An isoleucine near the target's C-terminus sat among the nonpolar side chains of this site, with aspartates to one side and an arginine and a lysine to the other. The target was an NADH:ubiquinone oxidoreductase-like 20kDa subunit domain-containing protein from unclassified Candidatus Bathyarchaeota.

Target sequence: MARILLIGLAGDSGCQVASLGLHEALVEILAANEPVYAPTLIDAKEIPADIDVALVEGGIRNTHEEEVIKEIREKSKVVIALGACAAFGGIPGLANLRDGGQLMELIYSNHRGTDRGTIPTHLESLPEQHPIKHFVKVDYTIPGCPPEVTDIAGTLTSLLGGKEPPVNMTQVCDDCPRKRLGEYDVNLKRIHEDIPDPDRCLLEQGYFCMGPATMGGCGAPCPQSGNTCEGCRGKCLEVDDQGLAMIDAMTGLLTQLREGFDPNTYSGMLYRFTYAESMISELARRK

Starting minibinder, 92 residues: GPEEPSDEEYEEIEEMAEEALEEMEEEGIISEDEKEEVIEKLENGEAVIYLLKTGSRFIFIVLEDDDSVRIYVFRIDDDRGVALFVITFPQR

A model of the two together, with the target as the first chain:
Amino acid sequence: MARILLIGLAGDSGCQVASLGLHEALVEILAANEPVYAPTLIDAKEIPADIDVALVEGGIRNTHEEEVIKEIREKSKVVIALGACAAFGGIPGLANLRDGGQLMELIYSNHRGTDRGTIPTHLESLPEQHPIKHFVKVDYTIPGCPPEVTDIAGTLTSLLGGKEPPVNMTQVCDDCPRKRLGEYDVNLKRIHEDIPDPDRCLLEQGYFCMGPATMGGCGAPCPQSGNTCEGCRGKCLEVDDQGLAMIDAMTGLLTQLREGFDPNTYSGMLYRFTYAESMISELARRK
Amino acid sequence: GPEEPSDEEYEEIEEMAEEALEEMEEEGIISEDEKEEVIEKLENGEAVIYLLKTGSRFIFIVLEDDDSVRIYVFRIDDDRGVALFVITFPQR
């Protein structure tokens, strides 16, 4: 019997642990163990002692949350970053870009398939958000926005059984059923410009799909439904930076598309979920 | 993560960075004036070179303008030329 903490920190856009807790596999795991405090909102309650496994969702955006995560680390044997916000910073971490209305306007105005054409006026005052690994050691990460329930259940089952969680060495493209012909259209496209062929690789058709640089295991539901991968599962294992890995994967294509590809135009797509952990953001902050 | 080159490797890495800047200018990614500015700032210590050695090798030139940070990103490929990009991050 293990003491399992379920807690949400910056919960604006993260997964909803309560929704996931209704899944039958998770209910069975929690019923066989000792679930301790799982607030959907942070209040001034004391963190329980002697936690075996802490599942933490949400990122860190203020000093109170930083103190909470440090206390969780001290009181827990294992800390798991749950979801893209906790693991990588998530979409809120993209707002960590310094006041650059042009760059933020580019990101919001040029989102593929987006219905957002207006930059929110409050973005210049958004708090800086970090993944929890910025402040404490994180033992495991369960990626996604939202994370997959089967990943959560599988990770807990392994850890409670005294085993390491399974490691996914694949990329989203390995899950994708679309055909890859090895031929690329030479111009990048936005989804609304044409109707994509339903059976062919979206990237080969010129739609900016993050599949080659994104950790697999989700089953590629976005490409299957006609939408490009947005990278919510973060970088593949042994990759240092998701955006650079995507640029690397596209090296031959980028040579042909240089006049049509500006990394500043696509920085929001390259780092939609992982900007806060990126090497690029780290280098920018060193100055 | 990315690190400044060691004293032993700095000259080699700086030469690669300058060659990549020449290629950037030749390909029209940056102007001749911008290329000369970046090289001058490297010589003056106003720009910093970082090197990533794990996996694919990248060279970064980082410099700060009044209201932005420019990061020049070069891929090092023993068999092929460098895929070259400039990324600008607003600072304020």

That isoleucine, Ile280, met Phe60, Ile71 and Phe89 from the binder's strands. Throughout, residues numbered up to 92 are the binder's, and higher numbers are the target's. All structures and binding outcomes were computed, and none was measured. Each variant was built on and compared with the working design, meaning the best so far, beginning with the starting sequence.

The predicted affinity of the Ser56Ala variant came out behind that of the starting design. In a binder loop, Ser56 had made a hydrogen bond to the target's Asp248. Alanine, lacking the hydroxyl, only grazed that carboxylate. The binder shifted and its Thr54 bonded to Asp248 instead, but Pro2 lost its hold on Leu283 and Arg286. The serine probably helped to position the binder, and it was retained.

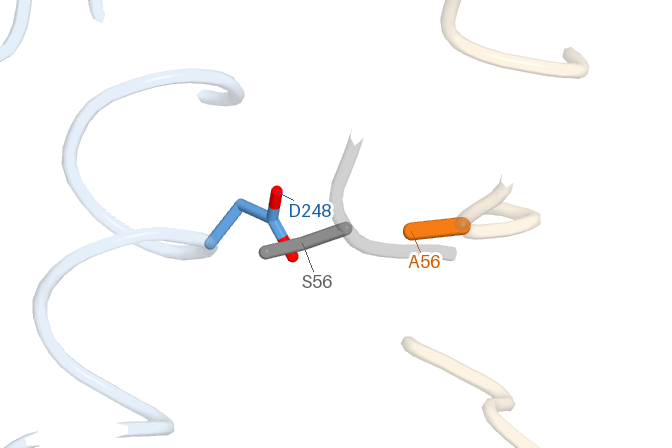
Ser56Ala beside the target's Asp248, with the old binder laid onto the new pose, the old side chain in gray, the new in orange and the target residue in blue. The close-ups each come from a single predicted structure, whose polar contacts are dashed; the description keeps to bonds found in a majority of the models.

Built into the working design, Glu27Met, Val48Asp and Tyr50Val loosened predicted binding. Position 27, in the first helix, made no lasting contact in either form. On the first strand, Asp48 lost valine's faint touch on the target's Lys287, while Val50 kept Leu283 but no longer reached Arg286. The shorter side chain at 50 was a plausible cause, although this variant could not separate the three substitutions.

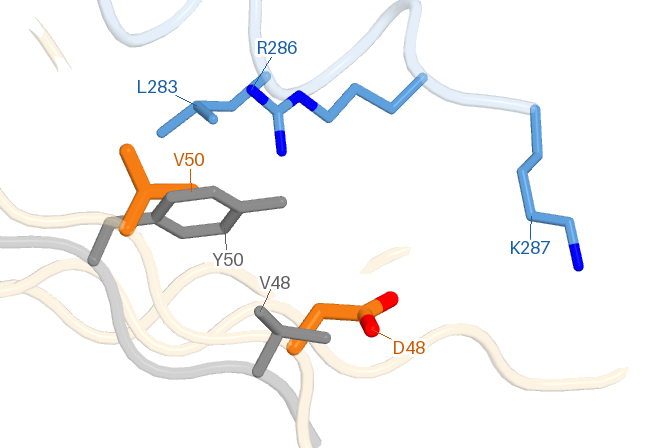
Tyr50Val and Val48Asp with the target's Leu283, Arg286 and Lys287.

For Tyr50Gln alone, the computed outcome was a loss. Glutamine, like valine, still lay against the target's Leu283 but gave up Arg286. An aromatic ring offers a broad, flat face for an arginine to rest on, which a flexible amide apparently could not replace. The starting sequence remained the working design.

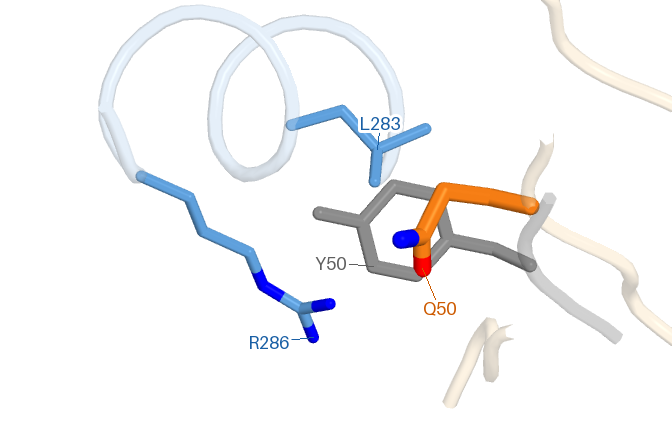
Tyr50Gln with the target's Leu283 and Arg286.

With Ala17Gly, Ile87Met and Gln91Asn, the modelled association improved. Neither helix position 17 nor loop position 91 engaged the target steadily, before or after. On the fourth strand, Ile87 had only brushed Asn264 and Ile280, whereas methionine settled against Leu97, Ser267 and Ile280. Its longer, unbranched chain probably reached surface that isoleucine could not, though the gain belonged to the set. All three were carried forward.

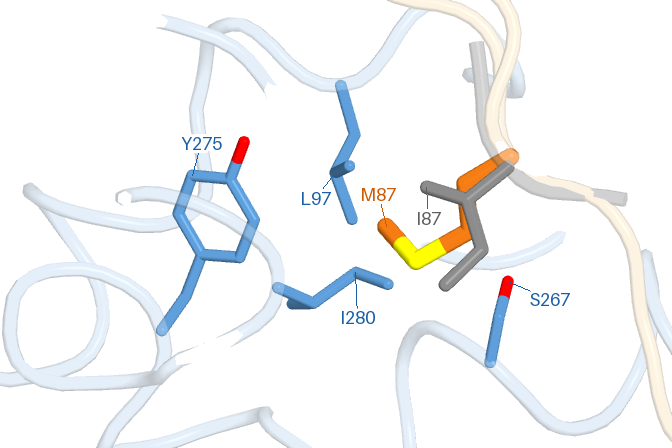
Ile87Met among the target's Leu97, Ser267, Tyr275 and Ile280, with the old binder laid onto the new pose.

Pro2Phe with Val82Asp was predicted to hurt binding. Near the binder's N-terminus, Pro2 had rested on Met279 and Leu283 while its backbone accepted a hydrogen bond from Arg286. Phenylalanine touched all of these target residues but lost the bond, perhaps because proline's rigidity had oriented the backbone. On the fourth strand, Asp82 gave up a marginal contact with Arg258. Neither substitution was kept.

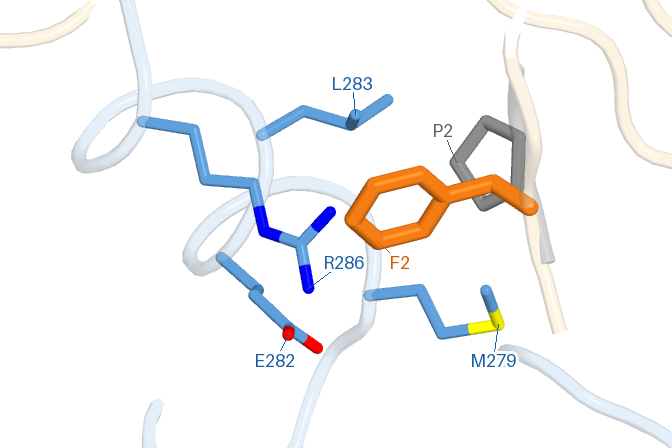
Pro2Phe with the target's Met279, Glu282, Leu283 and Arg286.

Set against the working design, the variant carrying Val48Ser and Phe89His came out ahead in predicted affinity. Ser48 formed a hydrogen bond to the target's Lys287, where valine had made no stable contact. On the fourth strand, Phe89 had lain against Leu97, Tyr275, Ile280 and Ala284. Histidine kept Tyr275 and Ala284 and added hydrogen bonds to Glu128 and Tyr275, suggesting that a polar ring suited this partly polar corner. Either substitution could have supplied the gain, and both joined the working design.

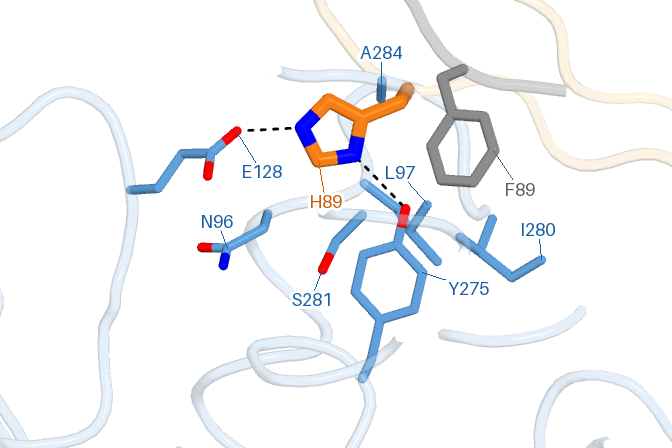
Phe89His among the target's Asn96, Leu97, Glu128, Tyr275, Ile280, Ser281 and Ala284.

Introduced together, Pro2Phe, Val69Ala and Ile71Val greatly loosened predicted binding. Phe2 again lacked the backbone bond to the target's Arg286. On the third strand, Ala69 kept Ala284 but lost Lys287, and Val71 met Ile280 and Ala284 with a smaller side chain. The binder's Ser48 and Val62 also let go of Lys287. Several small losses along this end of the target may have added up, and the variant was discarded.

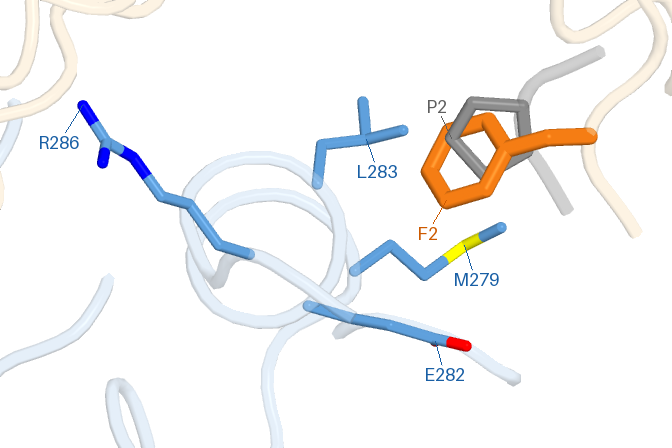
Pro2Phe alongside the target's Met279, Glu282, Leu283 and Arg286.

The computed result for Ile29Leu, Thr88Val and Pro90Glu was a loss. Leu29 in a loop and Val88 on the fourth strand only skimmed the target. The clearer change was at 90, where proline had nestled against Asn96, Leu97 and Arg98, and glutamate merely approached Asp99, a like charge. The binder shifted as well. Losing the proline's compact fit was a likely contributor, and the working design stood.

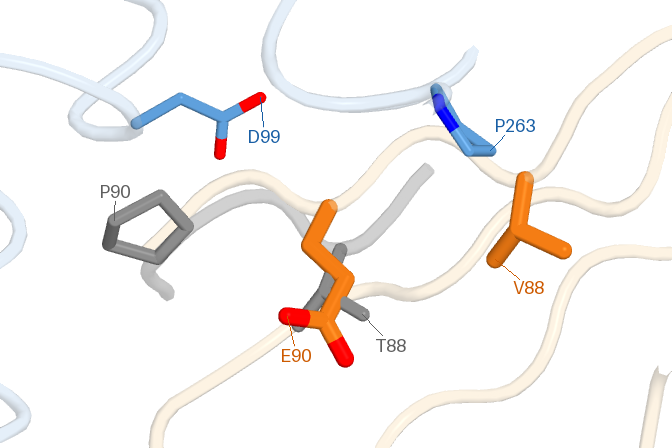
Pro90Glu and Thr88Val with the target's Asp99 and Pro263, the old binder laid onto the new pose.

With Ser68Arg, the modelled association improved. This third-strand position had no persistent target contact as serine or arginine. Elsewhere, the binder's Val62 and Val69 drew away from Lys287, and Met87 from Ser267. The contacts did not explain the gain, but it arose from this substitution alone, and Arg68 was carried forward.

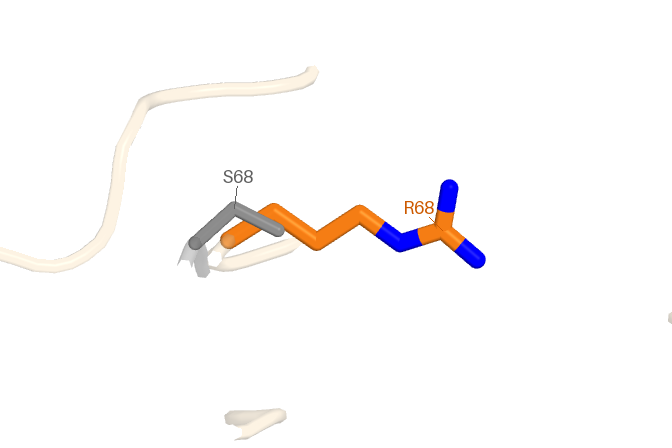
Ser68Arg, with no target residue close enough to be drawn.

Val62Ile with Phe85Val was expected to hurt binding. On the second strand, the larger Ile62 gained contact with the target's Leu283 and Lys287. On the fourth, however, Phe85 had spanned Pro263, Asn264, Ser267 and Ile280, and valine scarcely reached Pro263 and Ser267. The binder moved, and Leu84 lost its backbone hydrogen bond with Asn264. Removing the ring probably cost more than the isoleucine offered, and the pair was dropped.

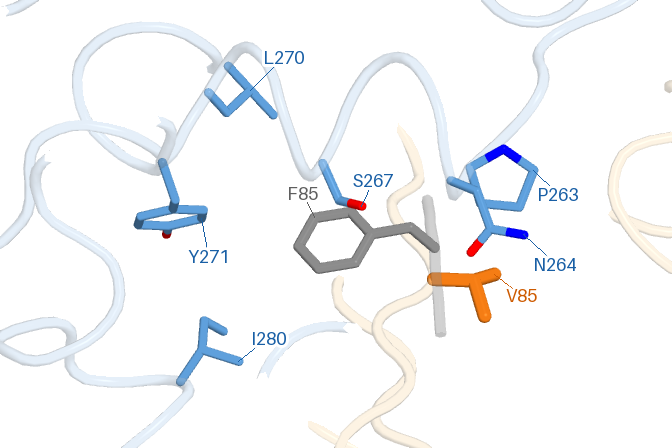
Phe85Val with the target's Pro263, Asn264, Ser267, Leu270, Tyr271 and Ile280.

The predicted affinity of the Ser48Glu, Phe58Asn and Arg92Leu variant fell far behind the working design's. Ser48 had by then no steady partner, and glutamate made a salt bridge with the target's Lys287. Against that, Asn58 on the second strand kept Leu244 but lost Ile247 and Asp248. At the binder's C-terminus, leucine still touched Pro127 and Glu128, but could make neither arginine's salt bridge to Glu128 nor its hydrogen bonds to the backbone of Asn96 and Pro127. These losses apparently outweighed the new charge pair, and nothing was kept.

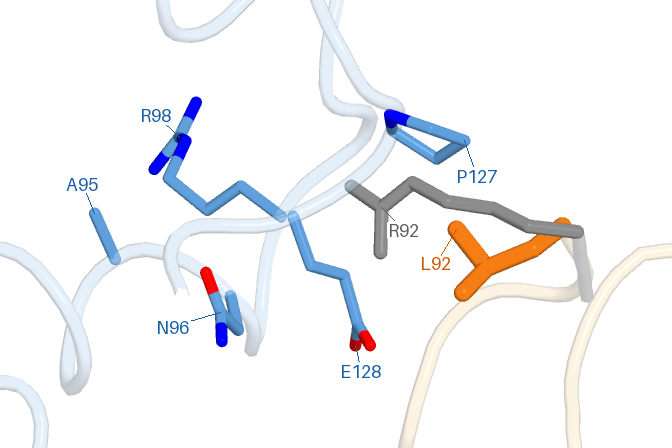
Arg92Leu with the target's Ala95, Asn96, Arg98, Pro127 and Glu128.

Placed in the working design, Asp67Gly and Arg75Glu sharply weakened predicted binding. Loop position 67 had no regular partner in either form. Arg75, on the third strand, had lightly touched the target's Ile247, Asp248 and Thr251, and in the starting design had formed a salt bridge with Asp248. Glutamate held none of these, and the binder adopted a different pose. Repulsion from Asp248 was a reasonable explanation, though a more flexible loop could also have mattered. Both were set aside.

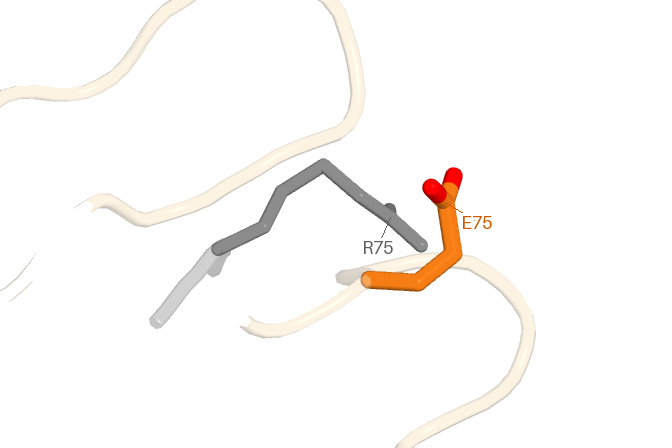
Arg75Glu, with the old binder laid onto the new pose and no target residue close enough to be drawn.

For Tyr50Glu and Met87Ile, the computed outcome was a loss. Glu50 kept the target's Leu283 but lost Arg286 despite its complementary charge, echoing valine and glutamine. Returning to isoleucine at 87 preserved contact with Tyr275 and Ile280 but gave up Leu97. Both changes fitted the earlier inferences about ring shape and reach, although their shares could not be separated. Tyr50 and Met87 stayed.

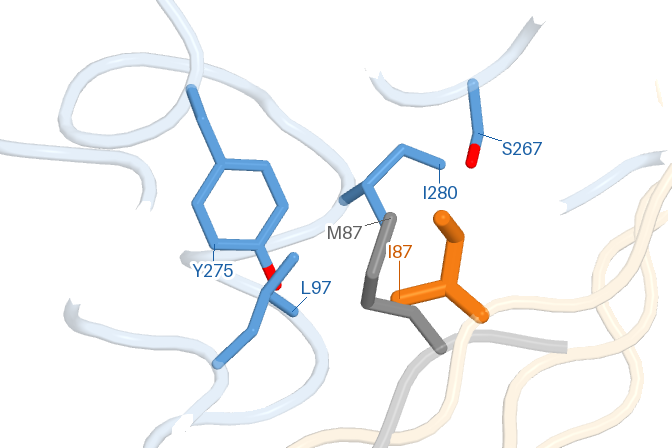
Met87Ile with the target's Leu97, Ser267, Tyr275 and Ile280.

With Ile71Asp and Arg75Leu, the modelled association deteriorated badly. Ile71 had covered the target's Ile280 and Ala284. In the different pose that followed, Asp71 paired with Lys287 instead, while Leu75 lay against Asp248 with no charge to offer it. Burying a carboxylate on nonpolar surface is costly, which may have driven the rearrangement. The working design was unchanged.

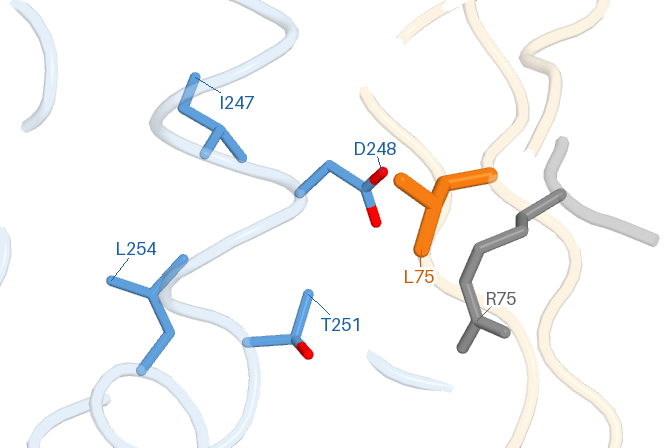
Arg75Leu with the target's Ile247, Asp248, Thr251 and Leu254.

Thr54Arg, Phe60Leu and Leu84Thr were predicted to hurt binding severely. In its loop, Arg54 replaced a hydrogen bond to the target's Asp240 with a salt bridge. On the second strand, however, Leu60 lost Leu244 and only grazed Ile280 and Leu283, all of which phenylalanine had covered. On the fourth, Thr84 lost Ile247, Pro263 and the backbone bond with Asn264, and the binder shifted. Thinning two hydrophobic contacts at once probably explained the drop, and the variant was rejected.

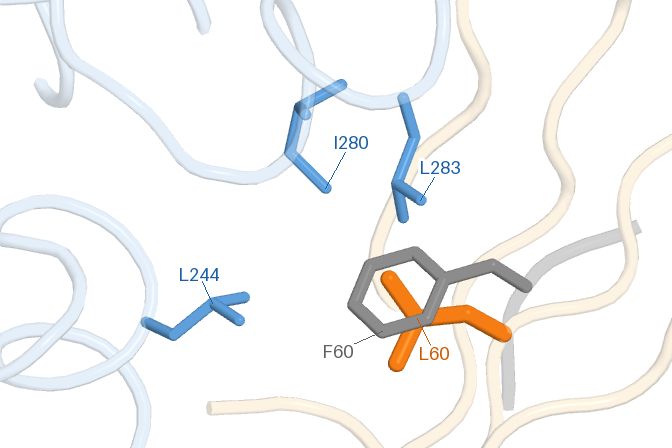
Phe60Leu with the target's Leu244, Ile280 and Leu283.

The best design overall was therefore the one completed by Ser68Arg, which also carried Ala17Gly, Val48Ser, Ile87Met, Phe89His and Gln91Asn. It was predicted to bind far better than the start, and its interface was modelled with confidence.

Final sequence: GPEEPSDEEYEEIEEMGEEALEEMEEEGIISEDEKEEVIEKLENGEASIYLLKTGSRFIFIVLEDDDRVRIYVFRIDDDRGVALFVMTHPNR

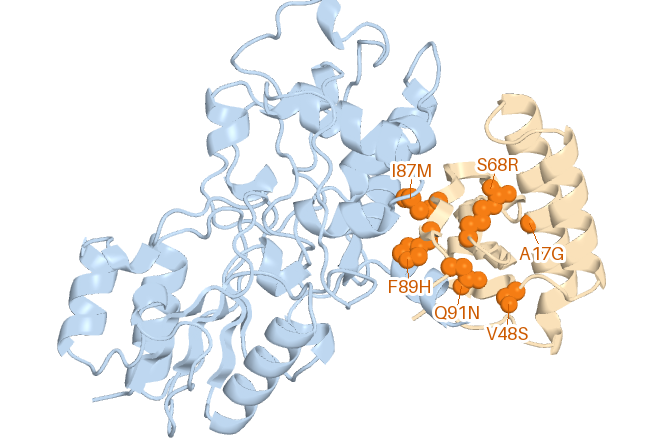
The whole final complex, with the target in pale blue, the binder in pale orange and the side chains that differ from the start as orange spheres.

Taken together, the predictions favored binder strands bearing large nonpolar side chains: Phe58 and Phe60 over the target's Leu244, Ile247, Ile280 and Leu283, Ile71 on Ile280 and Ala284, Leu84 and Phe85 around Pro263, and a long Met87 reaching Leu97. They also favored an aromatic ring at 50 beside Arg286, and prolines at 2 and 90. Around this core they preferred matched polar groups, namely a hydroxyl at 56 for Asp248, a positive charge at 75 nearby, and His89 and Arg92 toward Glu128. Arg68 was favored for no visible reason. Only positions 50, 56 and 68 were tested singly, so the other preferences remained inferences from combined substitutions. The predictions disfavored shrinking the core side chains, placing carboxylates against nonpolar or acidic surface, and giving up packing in exchange for a new salt bridge at the edge.